# Reading a nanobody interface on a DUF2452 protein

The surface this nanobody covers combines a helical face, with both charged and nonpolar side chains, and a neighbouring patch of strands and loops. It belongs to a DUF2452 domain-containing protein from the FCB group of bacteria, and the sequence shown may be just one domain.

Target: MKKKPDNVADKPSILPYGTNVGAPAIKPNDVGVWRSEKIIKTNQYFEAKFNEIKEDYKKLIENYEWNKLVYASDFKFEPEKGKIYFLYQKKDETLFLSLIEPDMWDKIFVGAFKLDSENKWIKLEKVE

Starting nanobody: EVQLVESGGGLVQAGGSLRLSCVASGIVDSMPAMAWYRQPPGNERDWVATITDDNTNYADSVKGRFTVSRDNAKNTLYLQMNSLEPEDTATYYCWDFLRKIWGQGTLVTVSS

The two are predicted to dock like this:
Amino acid sequence: MKKKPDNVADKPSILPYGTNVGAPAIKPNDVGVWRSEKIIKTNQYFEAKFNEIKEDYKKLIENYEWNKLVYASDFKFEPEKGKIYFLYQKKDETLFLSLIEPDMWDKIFVGAFKLDSENKWIKLEKVE
Amino acid sequence: EVQLVESGGGLVQAGGSLRLSCVASGIVDSMPAMAWYRQPPGNERDWVATITDDNTNYADSVKGRFTVSRDNAKNTLYLQMNSLEPEDTATYYCWDFLRKIWGQGTLVTVSS
């Protein structure tokens, strides 16, 4: 049983074959080219948005994973917000956190971190 | 679950080179801190090299001869070993600090 509400249009009024009676008409080729061009531009837009989301996801995961590493490392002090701490490796596959800068001792340096106001560890680049 | 699989080991003459690979199986978005360890026959496991986003670090015994690198698009860790010596003979393992998992190991034998 087919049901179709009154006043519902099945298709937009634009057709491949326009009228040629005394007025400019949308040519099938012109309509096809326009539609193809708009589809291409629309696909480019969504691909760009997808790539943005993909990059944001990667950054979020990377930040989460560093936080997990730092919070799982060995330290017996309560870190202060805004202060820089340094993550080191022991030779036995474990990590530990310290205030001591990498150039002050002979420990295997992994990375520098600062605790932010939301208790997230922010990895600092190019730490000496 | 994520598993690490090492490859590239084999028999090589002293002075030779090998490149080891460690591929993470499964869906892995990142490997923020990874390391190579080795276990010589009949001995304890020794640290070789560590790689993070910012740093590479090497044991003194391999500095200048070994290079650790990675290809994040392939979730693969590499160890380029040059100027190999018989003392480099060992089973080489990769280690993931975040996931606390070892690979199964790949044997490197350096003949004199």

Numbering runs sequentially along each chain, without an antibody scheme. At the start, the binder's CDR1 and CDR3 meet the target helix around E65, CDR2 lies near target I108, V110 and K123, and framework residues join CDR3 against target Q89 and E93.

All structures and shifts in binding here are computed by a model that evaluates predicted interfaces, and none is measured. Each trial makes a change to the running best and is compared with it.

## 1. N55I

N55I, in CDR2, is predicted to be neutral. The asparagine hydrogen-bonds to the backbone of target V110, whereas isoleucine packs against target P102 and F109. The pose also shifts: binder T52 gains contact with target F109, but binder T50 loses its hydrogen bond to target Q89, and binder D29 approaches the like-charged target E55. Gains and losses may cancel, and the starting design remains the running best.

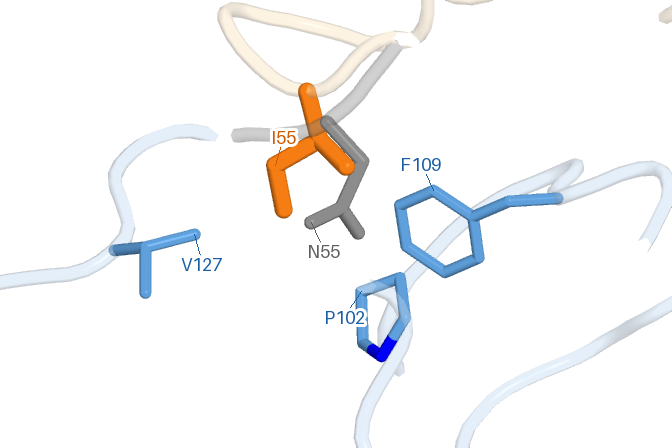
N55I near target P102, F109 and V127, with the old binder laid onto the new pose, the old side chain gray, the new one orange and target residues blue. These views use one predicted model apiece and draw its polar contacts as dashes; a bond that most other predictions lack is treated as absent in the text.

## 2. T50Y

With T50Y, predicted binding is much weaker. This small CDR2 threonine hydrogen-bonds to Q89 on a target strand. The variant cannot be placed on the target with confidence, so there are no reliable new contacts to read. Plausibly, a tyrosine ring is too large for the space. T50 stays.

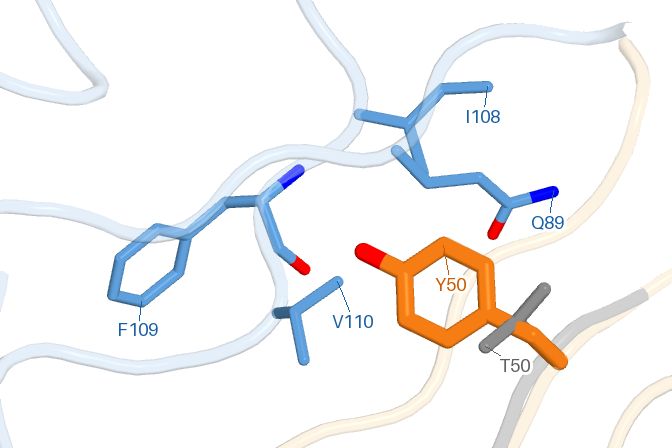
T50Y near target Q89, I108, F109 and V110, with the variant laid onto the earlier design's pose.

## 3. F97R

F97R is predicted to weaken binding sharply. The CDR3 phenylalanine rests against target Q89, E93 and L95, and with arginine the model finds no trustworthy pose. Although the acidic E93 might seem an inviting partner, the site probably favors a broad nonpolar ring over a flexible, charged side chain. F97 is kept.

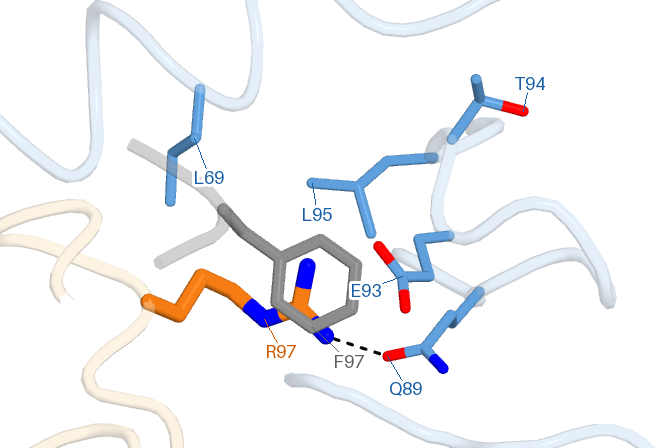
F97R with target L69, Q89, E93, T94 and L95.

## 4. D54P

D54P is predicted to strengthen binding. The CDR2 aspartate forms a salt bridge with target K123, which proline only grazes, while binder T52 gains packing against target V110. These contacts alone hardly explain the gain. Proline restricts backbone motion and may hold the loop in a useful shape, and an exposed salt bridge is often worth little because water competes for both charges. D54P enters the running best.

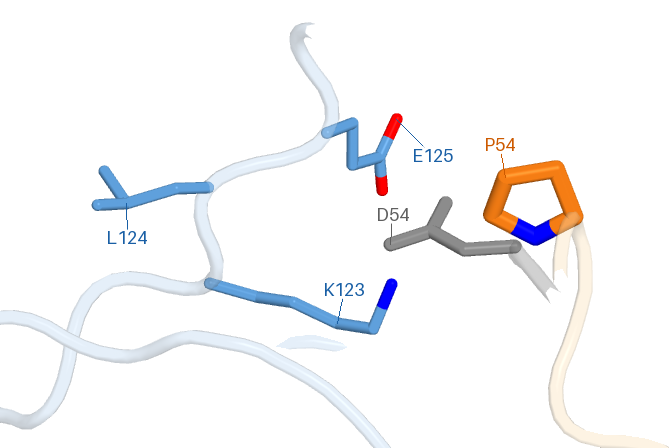
D54P with target K123, L124 and E125.

## 5. L98V

Predicted binding is stronger with L98V, in CDR3. Leucine packs against E65, K68 and L69 on the target helix; the shorter valine keeps E65 and L69 but no longer reaches K68. In CDR1, binder S30 gains contact with target I61 and E62, while binder P32 loses target L69. The smaller side chain may let the nanobody settle more comfortably along the helix. The running best now carries D54P/L98V.

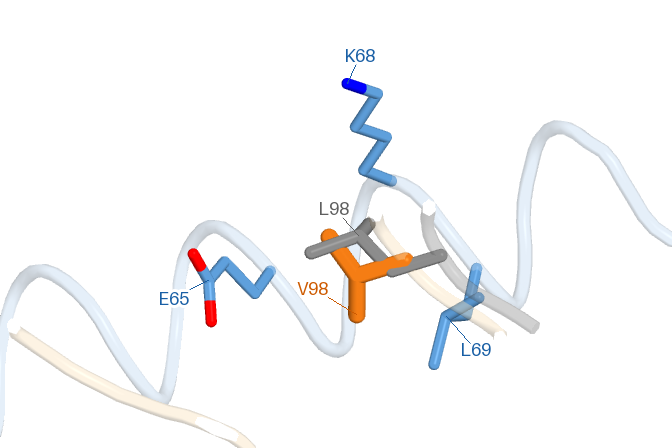
L98V with target E65, K68 and L69.

## 6. A33L

A33L, in CDR1, is predicted to be beneficial. Alanine scarcely reaches target W66 and L69. Leucine packs against both and extends to target L95 and V110, apparently filling a hydrophobic pocket between the helix and the strands. Burying such nonpolar surface is generally favorable.

Elsewhere, binder T52 loses its hydrogen bond to the backbone of target V110, and binder Y37 moves its backbone hydrogen bond from target E93 to D92. The running best becomes A33L/D54P/L98V.

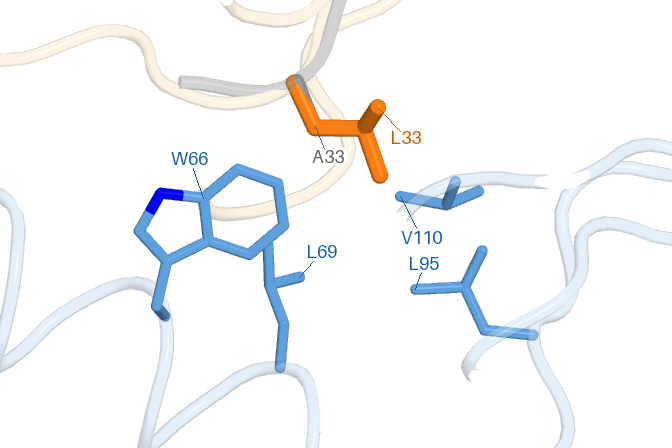
A33L with target W66, L69, L95 and V110.

## 7. D29Y

D29Y leaves predicted binding about the same. The CDR1 aspartate hydrogen-bonds to target Y57 and packs against it and target I61. Tyrosine keeps the packing but loses the hydrogen bond, and its larger ring finds no new partner. The change is not carried forward.

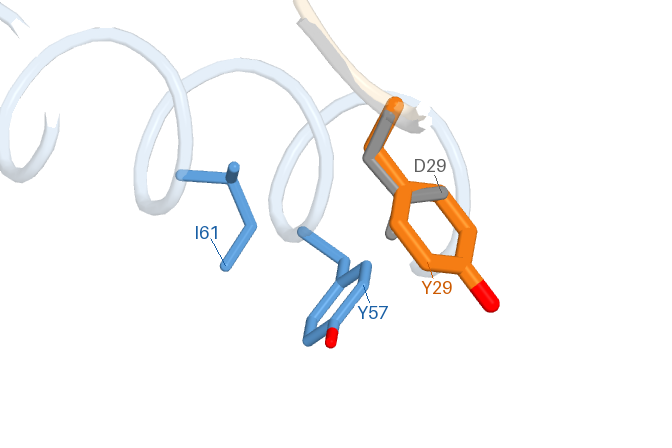
D29Y with target Y57 and I61.

## 8. D53N

D53N, in CDR2, is predicted to be neutral. Both residues hydrogen-bond to target K123 through their own backbone, which likely explains why removing the side-chain charge matters so little. Binder Y37 switches its bond back from target D92 to E93. The running best keeps D53.

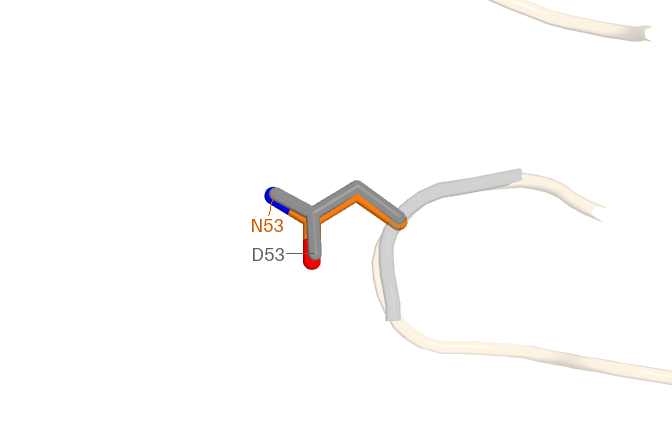
D53N, with no target residue close enough to be drawn.

## 9. N57Y

N57Y is predicted to weaken binding. This CDR2 asparagine packs against target I108 and, in the running best, hydrogen-bonds to the backbone of target F109. Tyrosine packs against F109 and V110 and bonds to both backbones, but gives up I108, and binder Y37 loses its bond to target D92.

The new contacts look attractive and do not readily explain the result. Losing I108 or accommodating the ring may cost more than they return, and N57 stays.

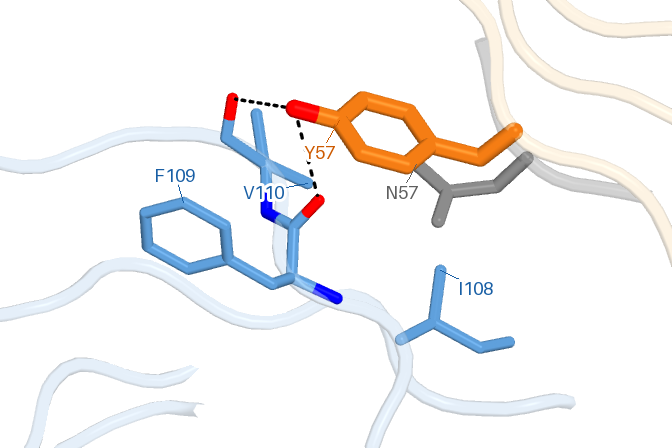
N57Y with target I108, F109 and V110.

## 10. N55E

Predicted binding is essentially unchanged by N55E. In the running best, binder N55 only brushes target F109 and V110. Glutamate packs against F109 but forms no salt bridge. With isoleucine also neutral earlier, this CDR2 position seems to tolerate quite different chemistries. N55 is retained.

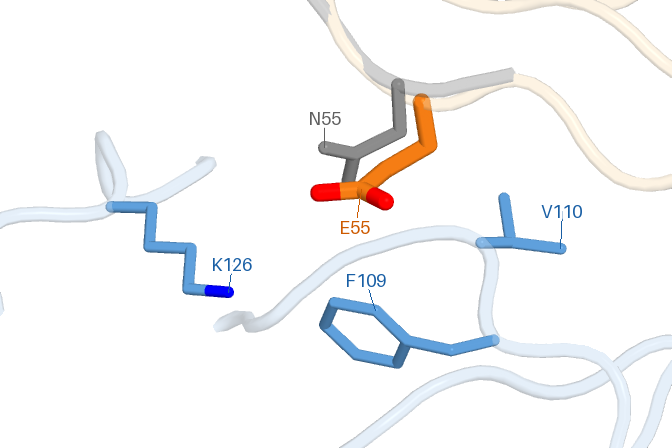
N55E with target F109, V110 and K126.

## 11. W95F

W95F, in CDR3, is predicted to make little difference. Phenylalanine packs against target E93 as tryptophan does, suggesting that the larger ring system is unnecessary. Binder Y37 again trades the backbone of target D92 for that of E93. The running best is unchanged.

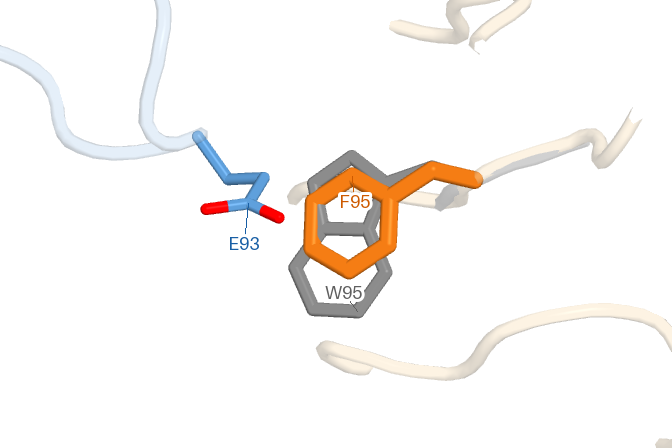
W95F with target E93.

## 12. L33K

L33K is predicted to be strongly deleterious. Lysine keeps contact with target W66 and L69 and forms a salt bridge with target E65, but loses leucine's packing against target L95 and V110. Binder D29 also loses target I61, binder W47 loses target K91, and binder Y37 switches to target E93. The new charge pair apparently cannot make up for leaving the hydrophobic pocket partly empty, so L33 stays.

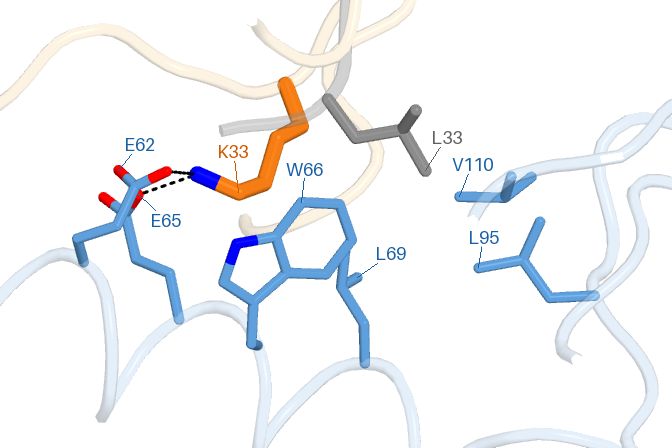
L33K with target E62, E65, W66, L69, L95 and V110.

## 13. D29S

With D29S, predicted binding holds roughly steady. Serine still touches target I61 but loses both the hydrogen bond and the packing with target Y57, and binder Y37 makes its familiar switch to target E93. Since tyrosine is neutral here too, the aspartate's hydrogen bond probably contributes little. The running best keeps D29.

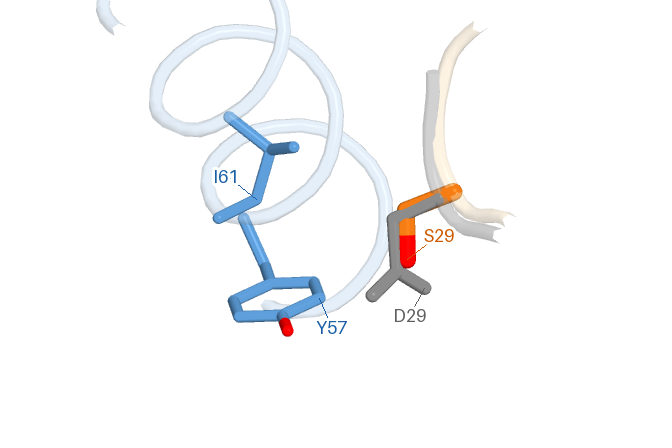
D29S with target Y57 and I61.

## 14. L33N

Predicted binding is far weaker with L33N. Asparagine touches target W66 and L69 but, like lysine, misses L95 and V110. Binder S30 loses target E62, binder P32 loses target W66, and binder Y37 picks up the backbone of target E93.

Asparagine is close to leucine in size and carries no charge. Together with the alanine and lysine results, this suggests that the pocket needs both reach and nonpolar character. L33 is kept.

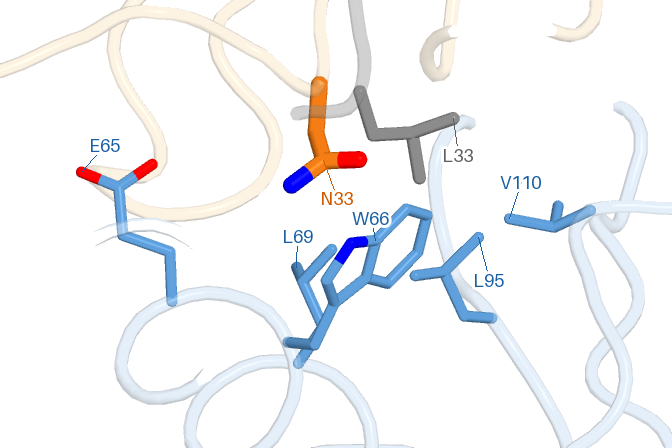
L33N with target E65, W66, L69, L95 and V110.

## 15. W95H

W95H is predicted to be neutral. Histidine makes only glancing contact with target E93, where tryptophan packs against it, so that packing seems dispensable. Binder Y37 once more moves from target D92 to E93, a swap that by now looks like a poor guide to the outcome. W95 remains.

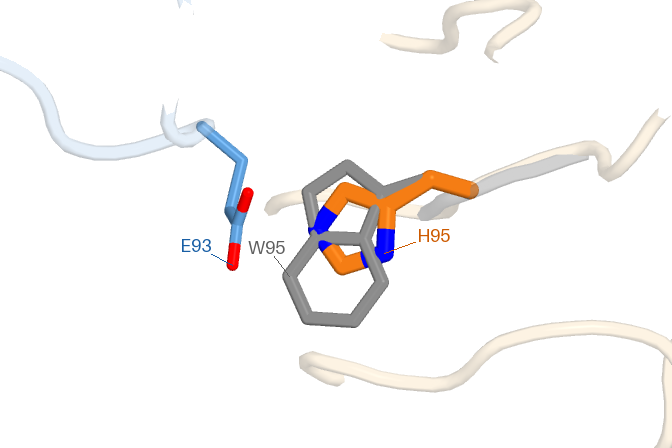
W95H with target E93.

## 16. P32V

P32V, in CDR1, has no appreciable effect on predicted binding. Valine preserves proline's packing against target E65 and W66 and adds E62. It also makes a backbone hydrogen bond to E65, as is possible once proline's ring no longer caps the backbone nitrogen. Meanwhile binder S30 loses target E62, and binder Y37 switches to target E93. The exchange appears roughly even, and P32 stays.

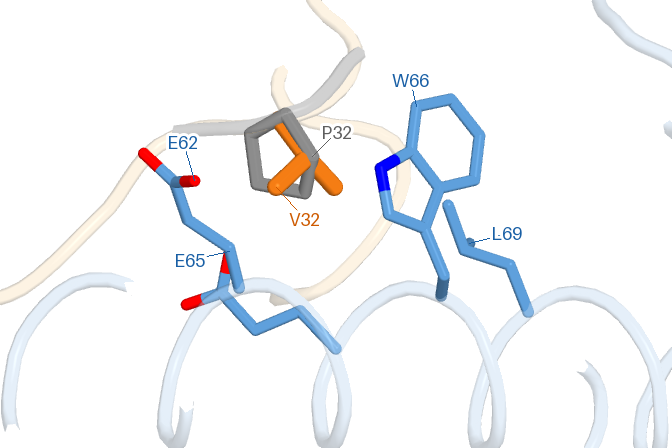
P32V with target E62, E65, W66 and L69.

## 17. F97L

F97L is predicted to be deleterious. Leucine retains contact with target Q89 and L95 but loses E93. Binder W47 also loses its packing against target Q89, and binder Y37 moves to the E93 backbone. The predicted penalty is milder than for arginine, suggesting that nonpolar character helps but the flat ring covers this site better. F97 is retained.

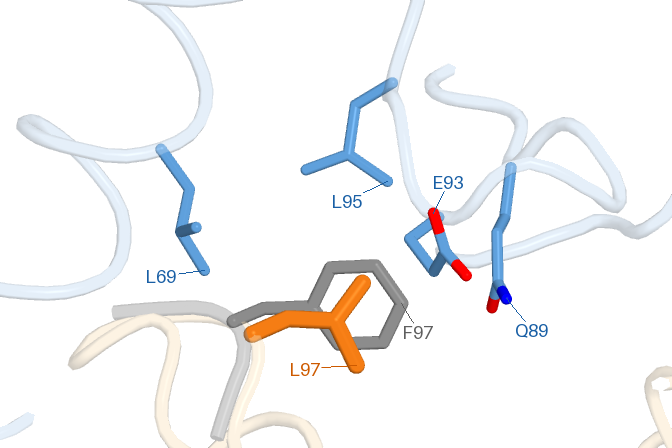
F97L with target L69, Q89, E93 and L95.

## What this target wants

The best design overall is A33L/D54P/L98V. Its predicted binding is much stronger than that of the starting nanobody, and its interface is modelled with confidence.

Final nanobody: EVQLVESGGGLVQAGGSLRLSCVASGIVDSMPLMAWYRQPPGNERDWVATITDPNTNYADSVKGRFTVSRDNAKNTLYLQMNSLEPEDTATYYCWDFVRKIWGQGTLVTVSS

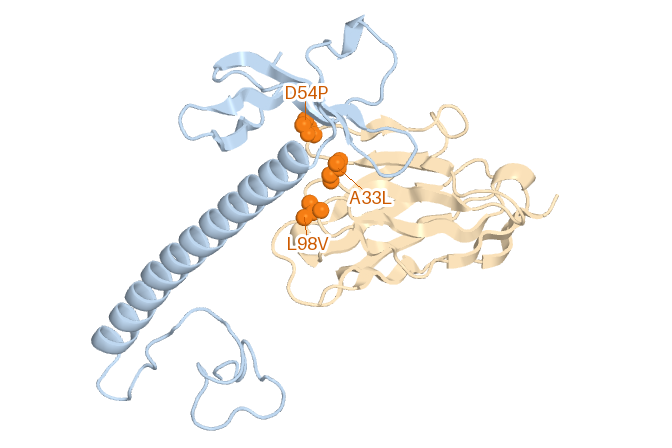
The whole final complex, with the target pale blue, the binder pale orange and the side chains changed by A33L/D54P/L98V as orange spheres.

The predictions favor well-fitted nonpolar side chains around the meeting of the target's helix and strands. Binder position 33 does best with leucine, spanning target W66, L69, L95 and V110. Binder position 97 prefers phenylalanine against target Q89, E93 and L95, and position 98 prefers the compact valine to leucine against the helix. In CDR2, the predictions favor proline at 54 and the original small polar residues at 50, beside target Q89, and at 57, beside target I108 and F109.

Binder S30 and R99 hold polar contacts with target E65, while framework Y37, W47 and W102 cover the region around target Q89 and E93, although no trial tests their importance. Binder positions 29, 32, 53, 55 and 95 tolerate the changes tried without a predicted gain.

The predictions argue against polar or charged side chains at binder position 33, giving up the ring at 97, and bulky tyrosine at 50 or 57. On this surface, a new salt bridge or hydrogen bond is not expected to help if it comes at the cost of good packing.